# Nanobody design against a pentapeptide repeat-containing protein from Corynebacterium variabile

Target sequence: MTIRTHHAGAPFVGLDLSGADFTTVDLRPFADTSDLPSGDRLIRADFTSTRLHKARFIGVRAPRAIFDQADLTDADCTGADFTQTYAPAAKFTRADLTDADFTGADLTGADFTDATVTGADFTDAYLAGATGLDRT

Starting nanobody: QVQLQESGGGLVQAGGSLRLSCAASGSISSINEMGWYRQAPGKQRELVAVILRRSTDYADSVKGRFTISRDNAKNTVYLQMDSLRPEDTAVYYCNAADLRGGVKYYWGQGTQVTVSS

Here is the predicted structure of the unmutated complex.
């Protein structure tokens, strides 16, 4: 499945992209100055409510991407850049998050049950209501 | 419907400081993220600093010199700009985002910052 940069709006919202391959894809936000004047001039990856079972996010560059209620169950997110993502209620159940960078992310109510978090960085992440990280 | 009002721009000598303010009003309870962008003549608008909850991030070109902060009681975001350089000359835009259920952006009208050598 070919993955391209987003247009204004929400190109992935609610889609089933299970098994999609985002390995090393650059999903960083960019300004779209080629369109008509509008109130929204920033394009960023939006996976709101997207089904991403077994998707591959290996080394993805997704700072400030939106994963609100996204389902990454069984996904491979090894080395992913998820810095400052907005990911409330996202499911990372059984995901491989080895060396993933969640610095500054909003992970309110996110589910990390049985996820592999070796080397993952949660510095300054907002983890209220998150489960699966309180393992003691 | 969110309105953003910037203030604090102006002319300053290289090495000097400015503090930008952006007050948000209207339906602000839905705003998750606030930030500052800038656009120099002939260039694309670029991120300067962003704050999500209390977490901050910066463009590499301003790290260590600029500081974003937010006063939730006043619904105001600030950009403290120190050690200013002529390359920082731009129109600075306040940005607010509602990230729920698809993104919505709100922009201020911009405030000019001019750094003379």
């Amino acid at each position: 499945m070919t993955i391209r940069t987003h247009h204004a709006g929400a190109p992935f919202v609610g889609l089933d992209l299970s098994g999609a391959d985002f390995t090393t894809v650059d999903l960083r936000p960019f300004a779209d100055t080629s369109d008509l004047p509008s109130g929204d001039r920033l394009i960023r990856a939006d996976f709101t409510s997207t089904r991403l079972h077994k998707a591959r996010f290996i080394g993805v560059r997704a700072p400030r991407a939106i994963f609100d209620q996204a389902d990454l169950t069984d996904a491979d997110c090894t080395g992913a850049d998820f810095t400052q993502t907005y990911a409330p209620a996202a499911k990372f159940t059984r995901a491989d998050l080895t060396d993933a960078d969640f610095t500054g992310a909003d992970l309110t109510g996110a589910d990390f049950t049985d996820a592999t978090v070796t080397g993952a960085d949660f510095t300054d992440a907002y983890l209220a209501g998150a489960t699966g990280l309180d393992r003691t | 419907q969110v309105q953003l009002q910037e203030s604090g721009g102006g002319l300053v000598q290289a090495g000097g400081s400015l503090r930008l303010s952006c007050a948000a009003s209207g339906s602000i309870s839905s705003i998750n993220e606030m930030g500052w962008y800038r656009q120099a003549p002939g260039k694309q608008r670029e991120l300067v600093a962003v704050i999500l909850r209390r977490s901050t991030d910066y463009a590499d070109s301003v790290k260590g010199r600029f500081t974003i902060s937010r006063d939730n009681a006043k619904n105001t975001v600030y950009l403290q700009m120190d050690s200013l350089r002529p390359e920082d000359t731009a129109v600075y835009y306040c940005n607010a985002a509602d990230l729920r259920g698809g993104v919505k952006y709100y922009w201020g009208q911009g405030t000019q910052v001019t750094v003379s050598s």

The site lies in the target's loops. It combines charged residues (Asp40, Arg44, Asp46, Arg64, Asp106), nonpolar and aromatic ones (Leu42, Ile66, Tyr86, Tyr126) and the polar Gln84. Every structure and binding outcome here is predicted, not measured. Numbering runs sequentially along each chain, without an antibody scheme. Replacements are always in the binder, and the parent is the best design so far.

## CDR2 and the edge of CDR3

With S55R+G102D, the nanobody is predicted to be a far looser binder than the parent. In the parent, Ser55 hydrogen-bonds to target Gln84 and rests against target Gly104, while Gly102 grazes target Asp46 and Thr48. The variant has no reliable pose. Arginine may be too bulky, or the new aspartate may repel target Asp46.

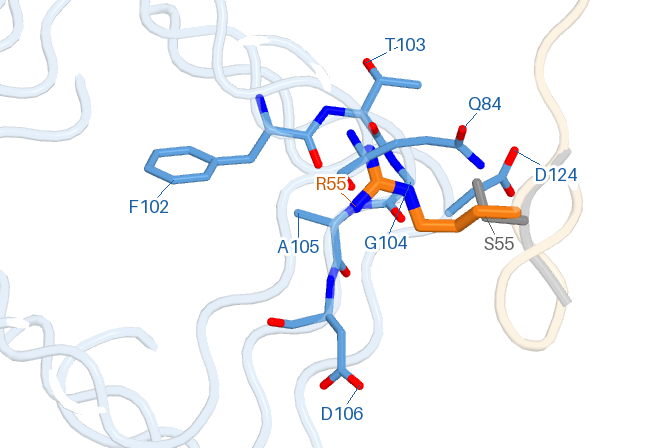
S55R laid onto the parent's pose near target Gln84, Gly104 and Asp106, with the old side chain gray, the new one orange and target residues blue. Here and below, any dashes link polar atoms that lie close in one sampled model; the description keeps to bonds found in a majority of the models.

The model suggests that V50I+G102D leaves affinity far lower than before. Binder Val50 only brushes target Arg64 and Gln84, and the variant cannot be placed with confidence. G102D is a suspect because it appears in both designs, but it is never tested alone.

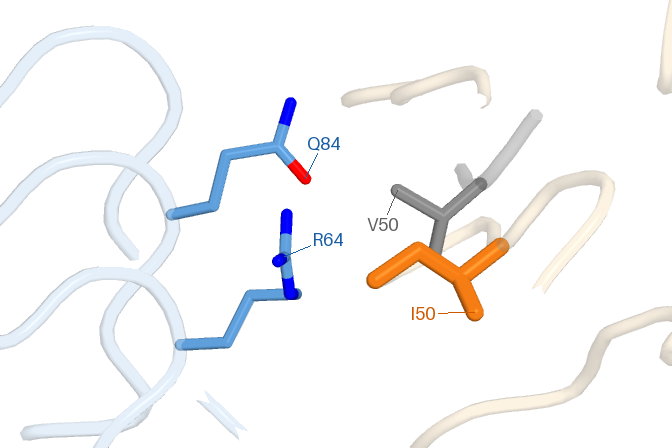
V50I beside target Arg64 and Gln84.

## The target's arginines and the residues around them

The E33D+K104R variant's predicted binding falls far short of the parent's. Binder Glu33 forms salt bridges with target Arg44 and Arg64, whereas Lys104 has no lasting contact. No dependable pose remains. Aspartate keeps the charge but is one carbon shorter, so it may fail to reach both arginines.

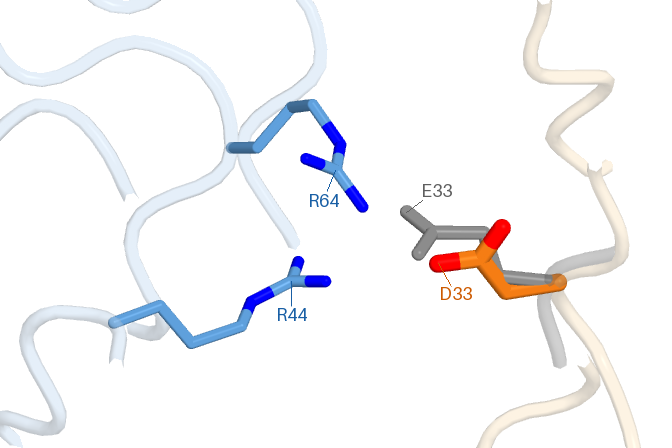
E33D laid onto the parent's pose, with target Arg44 and Arg64.

Introducing S55D+R100K is expected to lower binding sharply. Binder Arg100 only skims target Asp68 and Tyr86, and the variant's placement is uncertain. Both charged substitutes for Ser55 accompany large losses, which hints that its spot by target Gln84 suits a small, neutral side chain.

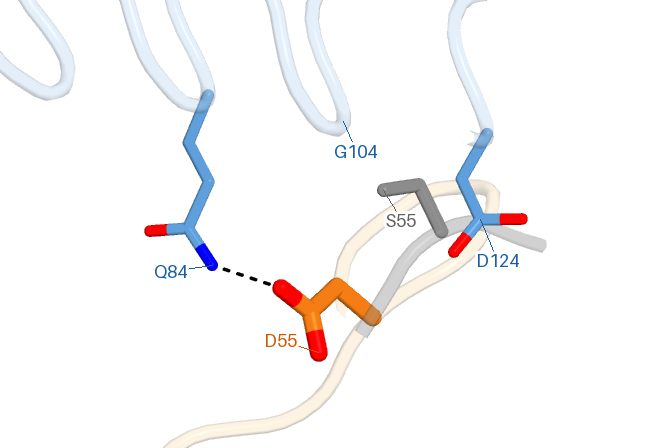
S55D with target Gln84, Gly104 and Asp124.

The modelled complex with R53K+Y105R holds far less tightly than the parent's, and its geometry is unresolved. Binder Arg53 forms a salt bridge with target Asp106, hydrogen-bonds to Thr108 and lies against Tyr126, a combination that lysine may not reproduce. Binder Tyr105 contacts target Leu42 and Arg44, so arginine there would bring two positive charges together.

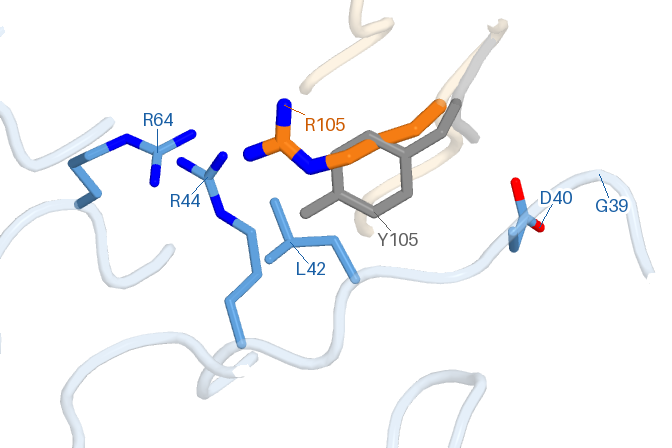
Y105R laid onto the parent's pose near target Leu42, Arg44 and Arg64.

E33S+L99I gives a much looser predicted binder than the parent, with no trustworthy pose. Serine cannot make binder Glu33's two salt bridges, and isoleucine reshapes the side chain that meets target Tyr86. Losing the bridges is the likelier cause, though the replacements are not separated.

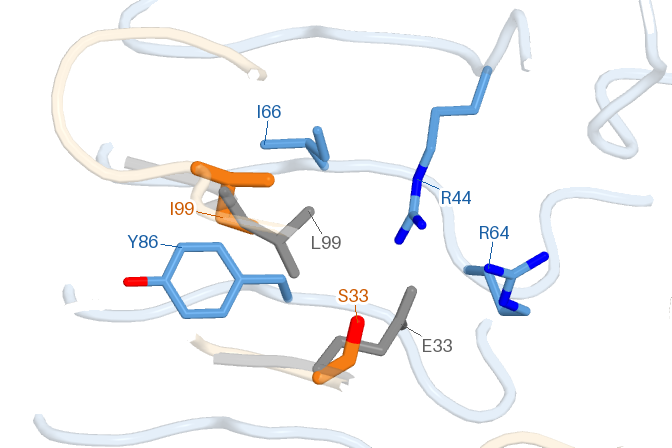
E33S+L99I laid onto the parent's pose, with target Arg44, Arg64, Ile66 and Tyr86.

## CDR2 beside target Gln84

The model suggests that D57S leaves affinity higher than before. Both aspartate and serine make only glancing contact with target Gln84, and binder Tyr105 stops packing against target Arg44. These contacts do not explain the gain, although shedding a negative charge near an acid-rich surface may help. D57S is carried forward.

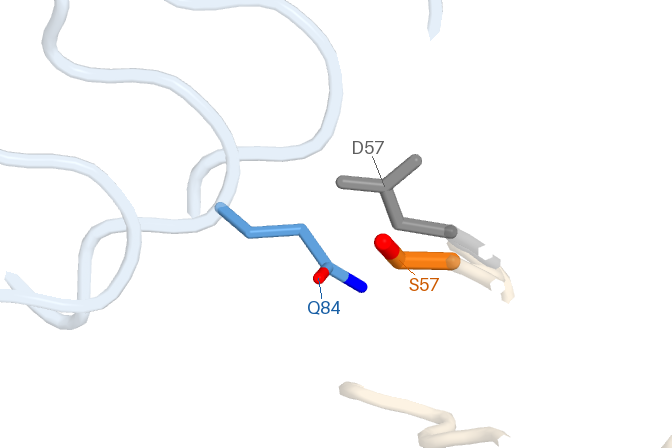
D57S beside target Gln84.

## CDR3 along target Tyr86, Asp46 and Arg44

Predicted binding of the R100Y+G102L variant greatly underperforms the parent's. Binder Arg100 now lies against target Tyr86, and Gly102 still grazes Asp46 and Thr48 on the target. The variant finds no credible pose, perhaps because the loop needs glycine's flexibility or cannot fit two bulky hydrophobic groups.

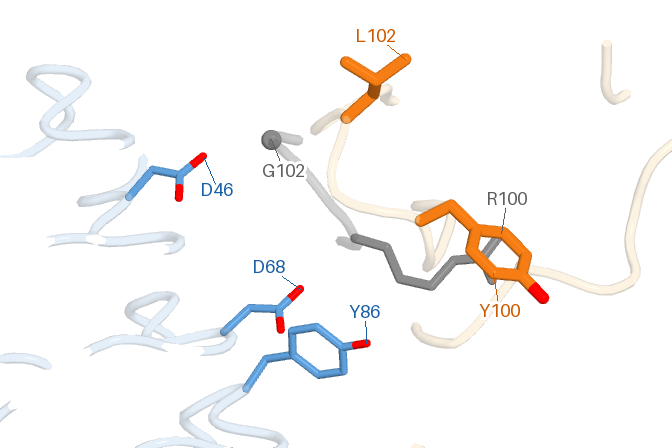
R100Y+G102L laid onto the parent's pose, with target Asp46, Asp68 and Tyr86.

Introducing R100S+Y105D is predicted to raise binding. Binder Asp105 keeps the tyrosine's contact with target Leu42 and adds a salt bridge to Arg44, while Ser100 has less contact with target Tyr86 than arginine did. Elsewhere, binder Ser57 gains a hydrogen bond to target Gln84, and Val103 settles against target Arg44 and Asp46. The salt bridge is a plausible cause, but neither replacement is isolated. Both join D57S in the parent.

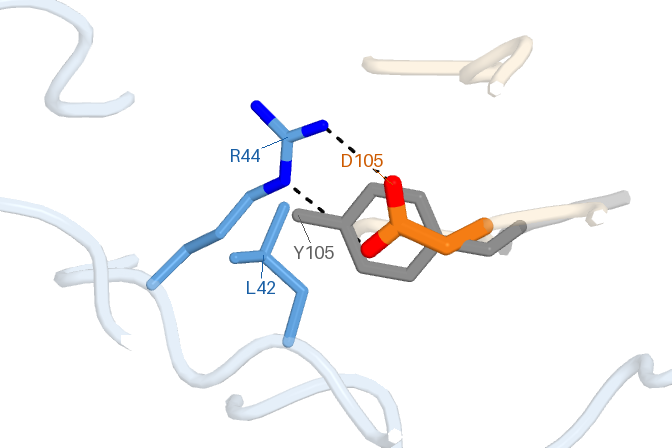
Y105D with target Leu42 and Arg44.

The modelled complex with G102Y+D105T is less tight than the parent's. Binder Thr105 loses the bridge to target Arg44 and scarcely reaches Leu42, and Tyr102 finds no stable partner. The pose shifts, bringing binder Arg45 against target Ala31. Binder Asn32 loses its hydrogen bond to target Tyr86, and Val103 loses its packing against target Arg44 and its backbone hydrogen bond to Asp46. This fits a preference for an acid at binder position 105, though G102Y may contribute.

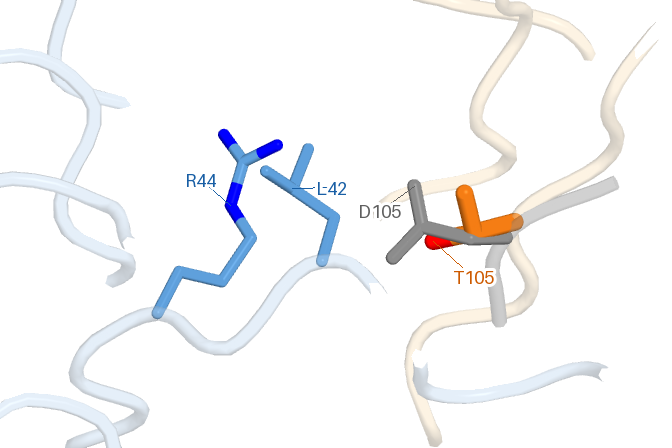
D105T with target Leu42 and Arg44.

## CDR2 and CDR3 around target Gln84 and Tyr86

With L52M+L99F, the nanobody is predicted to bind about as tightly as the parent. Binder Met52 keeps contact with target Gln84 and adds Ala105, while Phe99 keeps target Ile66 and Tyr86 and adds Arg44. However, binder Asn32 loses its hydrogen bond to target Tyr86, and Arg53 loses its packing against target Asp106 and its hydrogen bond to Thr108. Gains and losses appear to cancel, and the parent stays.

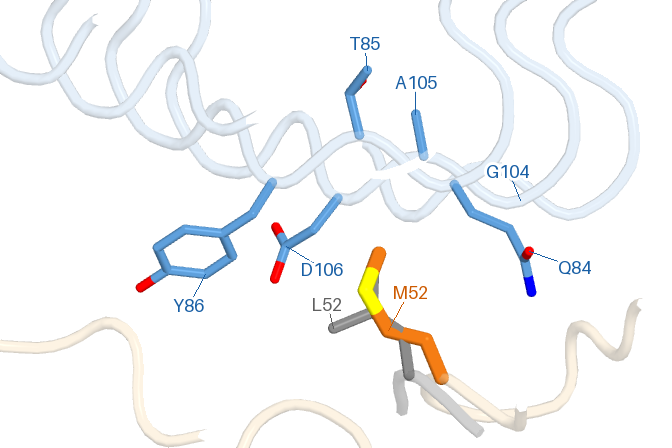
L52M among target Gln84, Tyr86, Ala105 and Asp106.

The model suggests that T56V leaves affinity about where it was. Threonine and valine are similar in shape and both just brush target Gln84, so the hydroxyl seems dispensable. The parent is unchanged.

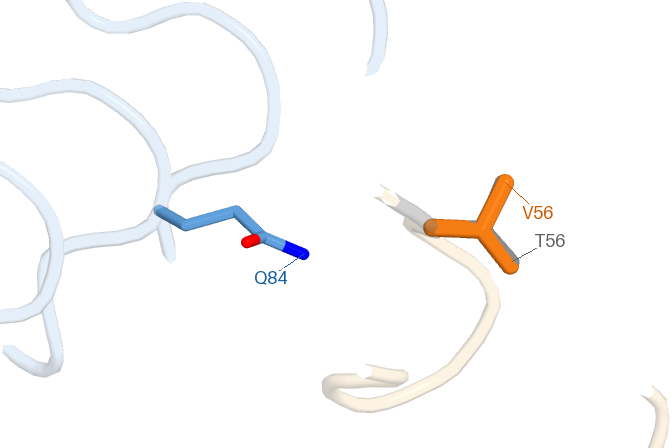
T56V beside target Gln84.

The T56V+D98R variant outperforms the parent in predicted binding. Binder Val56 still only brushes target Gln84, and position 98 has no persistent target contact with either side chain. Binder Leu99 gains packing against target Arg44 and Ser100 against target Tyr86, while Val103 loses its backbone hydrogen bond to target Asp46. Since T56V alone is neutral, D98R probably supplies the gain, perhaps through loop shape or overall charge. Both are carried forward.

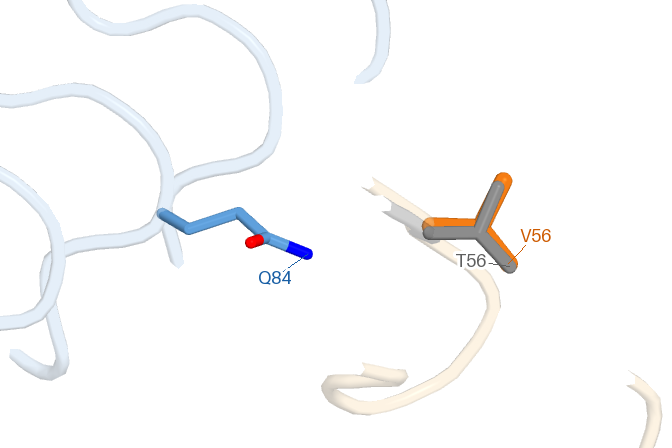
T56V, from the T56V+D98R design, beside target Gln84.

Introducing N32L+N95Q is expected to weaken binding greatly. Binder Asn32 both hydrogen-bonds to and packs against target Tyr86, while Asn95 is barely within reach of target Arg44. The variant has no convincing pose. Leucine cannot make that hydrogen bond, but L52M+L99F loses it without a net cost, so the bond alone may not explain the drop.

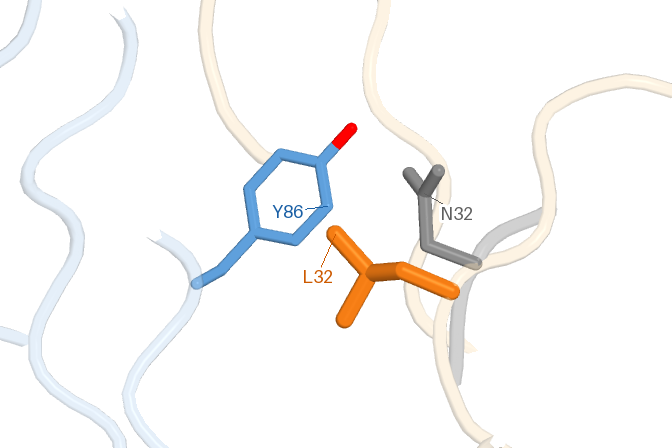
N32L with target Tyr86.

The modelled complex with S57R+S100Y is far less tight than the parent's. Binder Arg57 trades serine's hydrogen bond with target Gln84 for one with Thr83, while packing against Gln84. Binder Tyr100 only skims target Asp68 and Tyr86, where serine sat against Tyr86. Both designs with Tyr100 fare poorly, but each carries a second replacement.

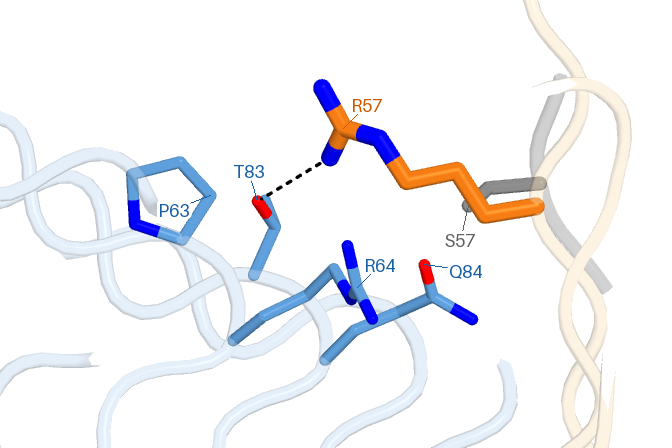
S57R with target Arg64, Thr83 and Gln84.

## The whole interface

The best design carries T56V+D57S+D98R+R100S+Y105D. It is predicted to bind far better than the starting nanobody, and its interface is modelled with confidence.

Final sequence: QVQLQESGGGLVQAGGSLRLSCAASGSISSINEMGWYRQAPGKQRELVAVILRRSVSYADSVKGRFTISRDNAKNTVYLQMDSLRPEDTAVYYCNAARLSGGVKDYWGQGTQVTVSS

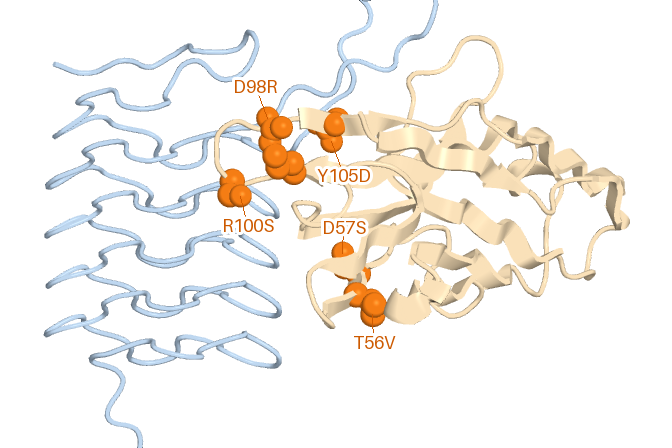
The whole final complex, with the target pale blue, the binder pale orange and side chains that differ from the start as orange spheres.

The predictions favor acids facing the target's arginines: binder Glu33 reaching Arg44 and Arg64, and binder Asp105 pairing with Arg44. In CDR2, they favor Arg53 against target Asp106, Thr108 and Tyr126, with small hydrogen-bonding serines at 55 and 57 beside target Gln84. Around target Tyr86 and Ile66, they favor binder Asn32, Ser100 and hydrophobic side chains at 99 and 103, with Arg98 apparently helping indirectly. Binder framework residues Tyr37 and Trp107 extend the interface to target Leu42, Arg64 and Asp40.

The predictions disfavor shortening binder Glu33, adding charge at 55, placing arginine at 57 or 105, using tyrosine at 100 and replacing Gly102. Each of these warnings comes from paired replacements, so blame for any single position remains an inference.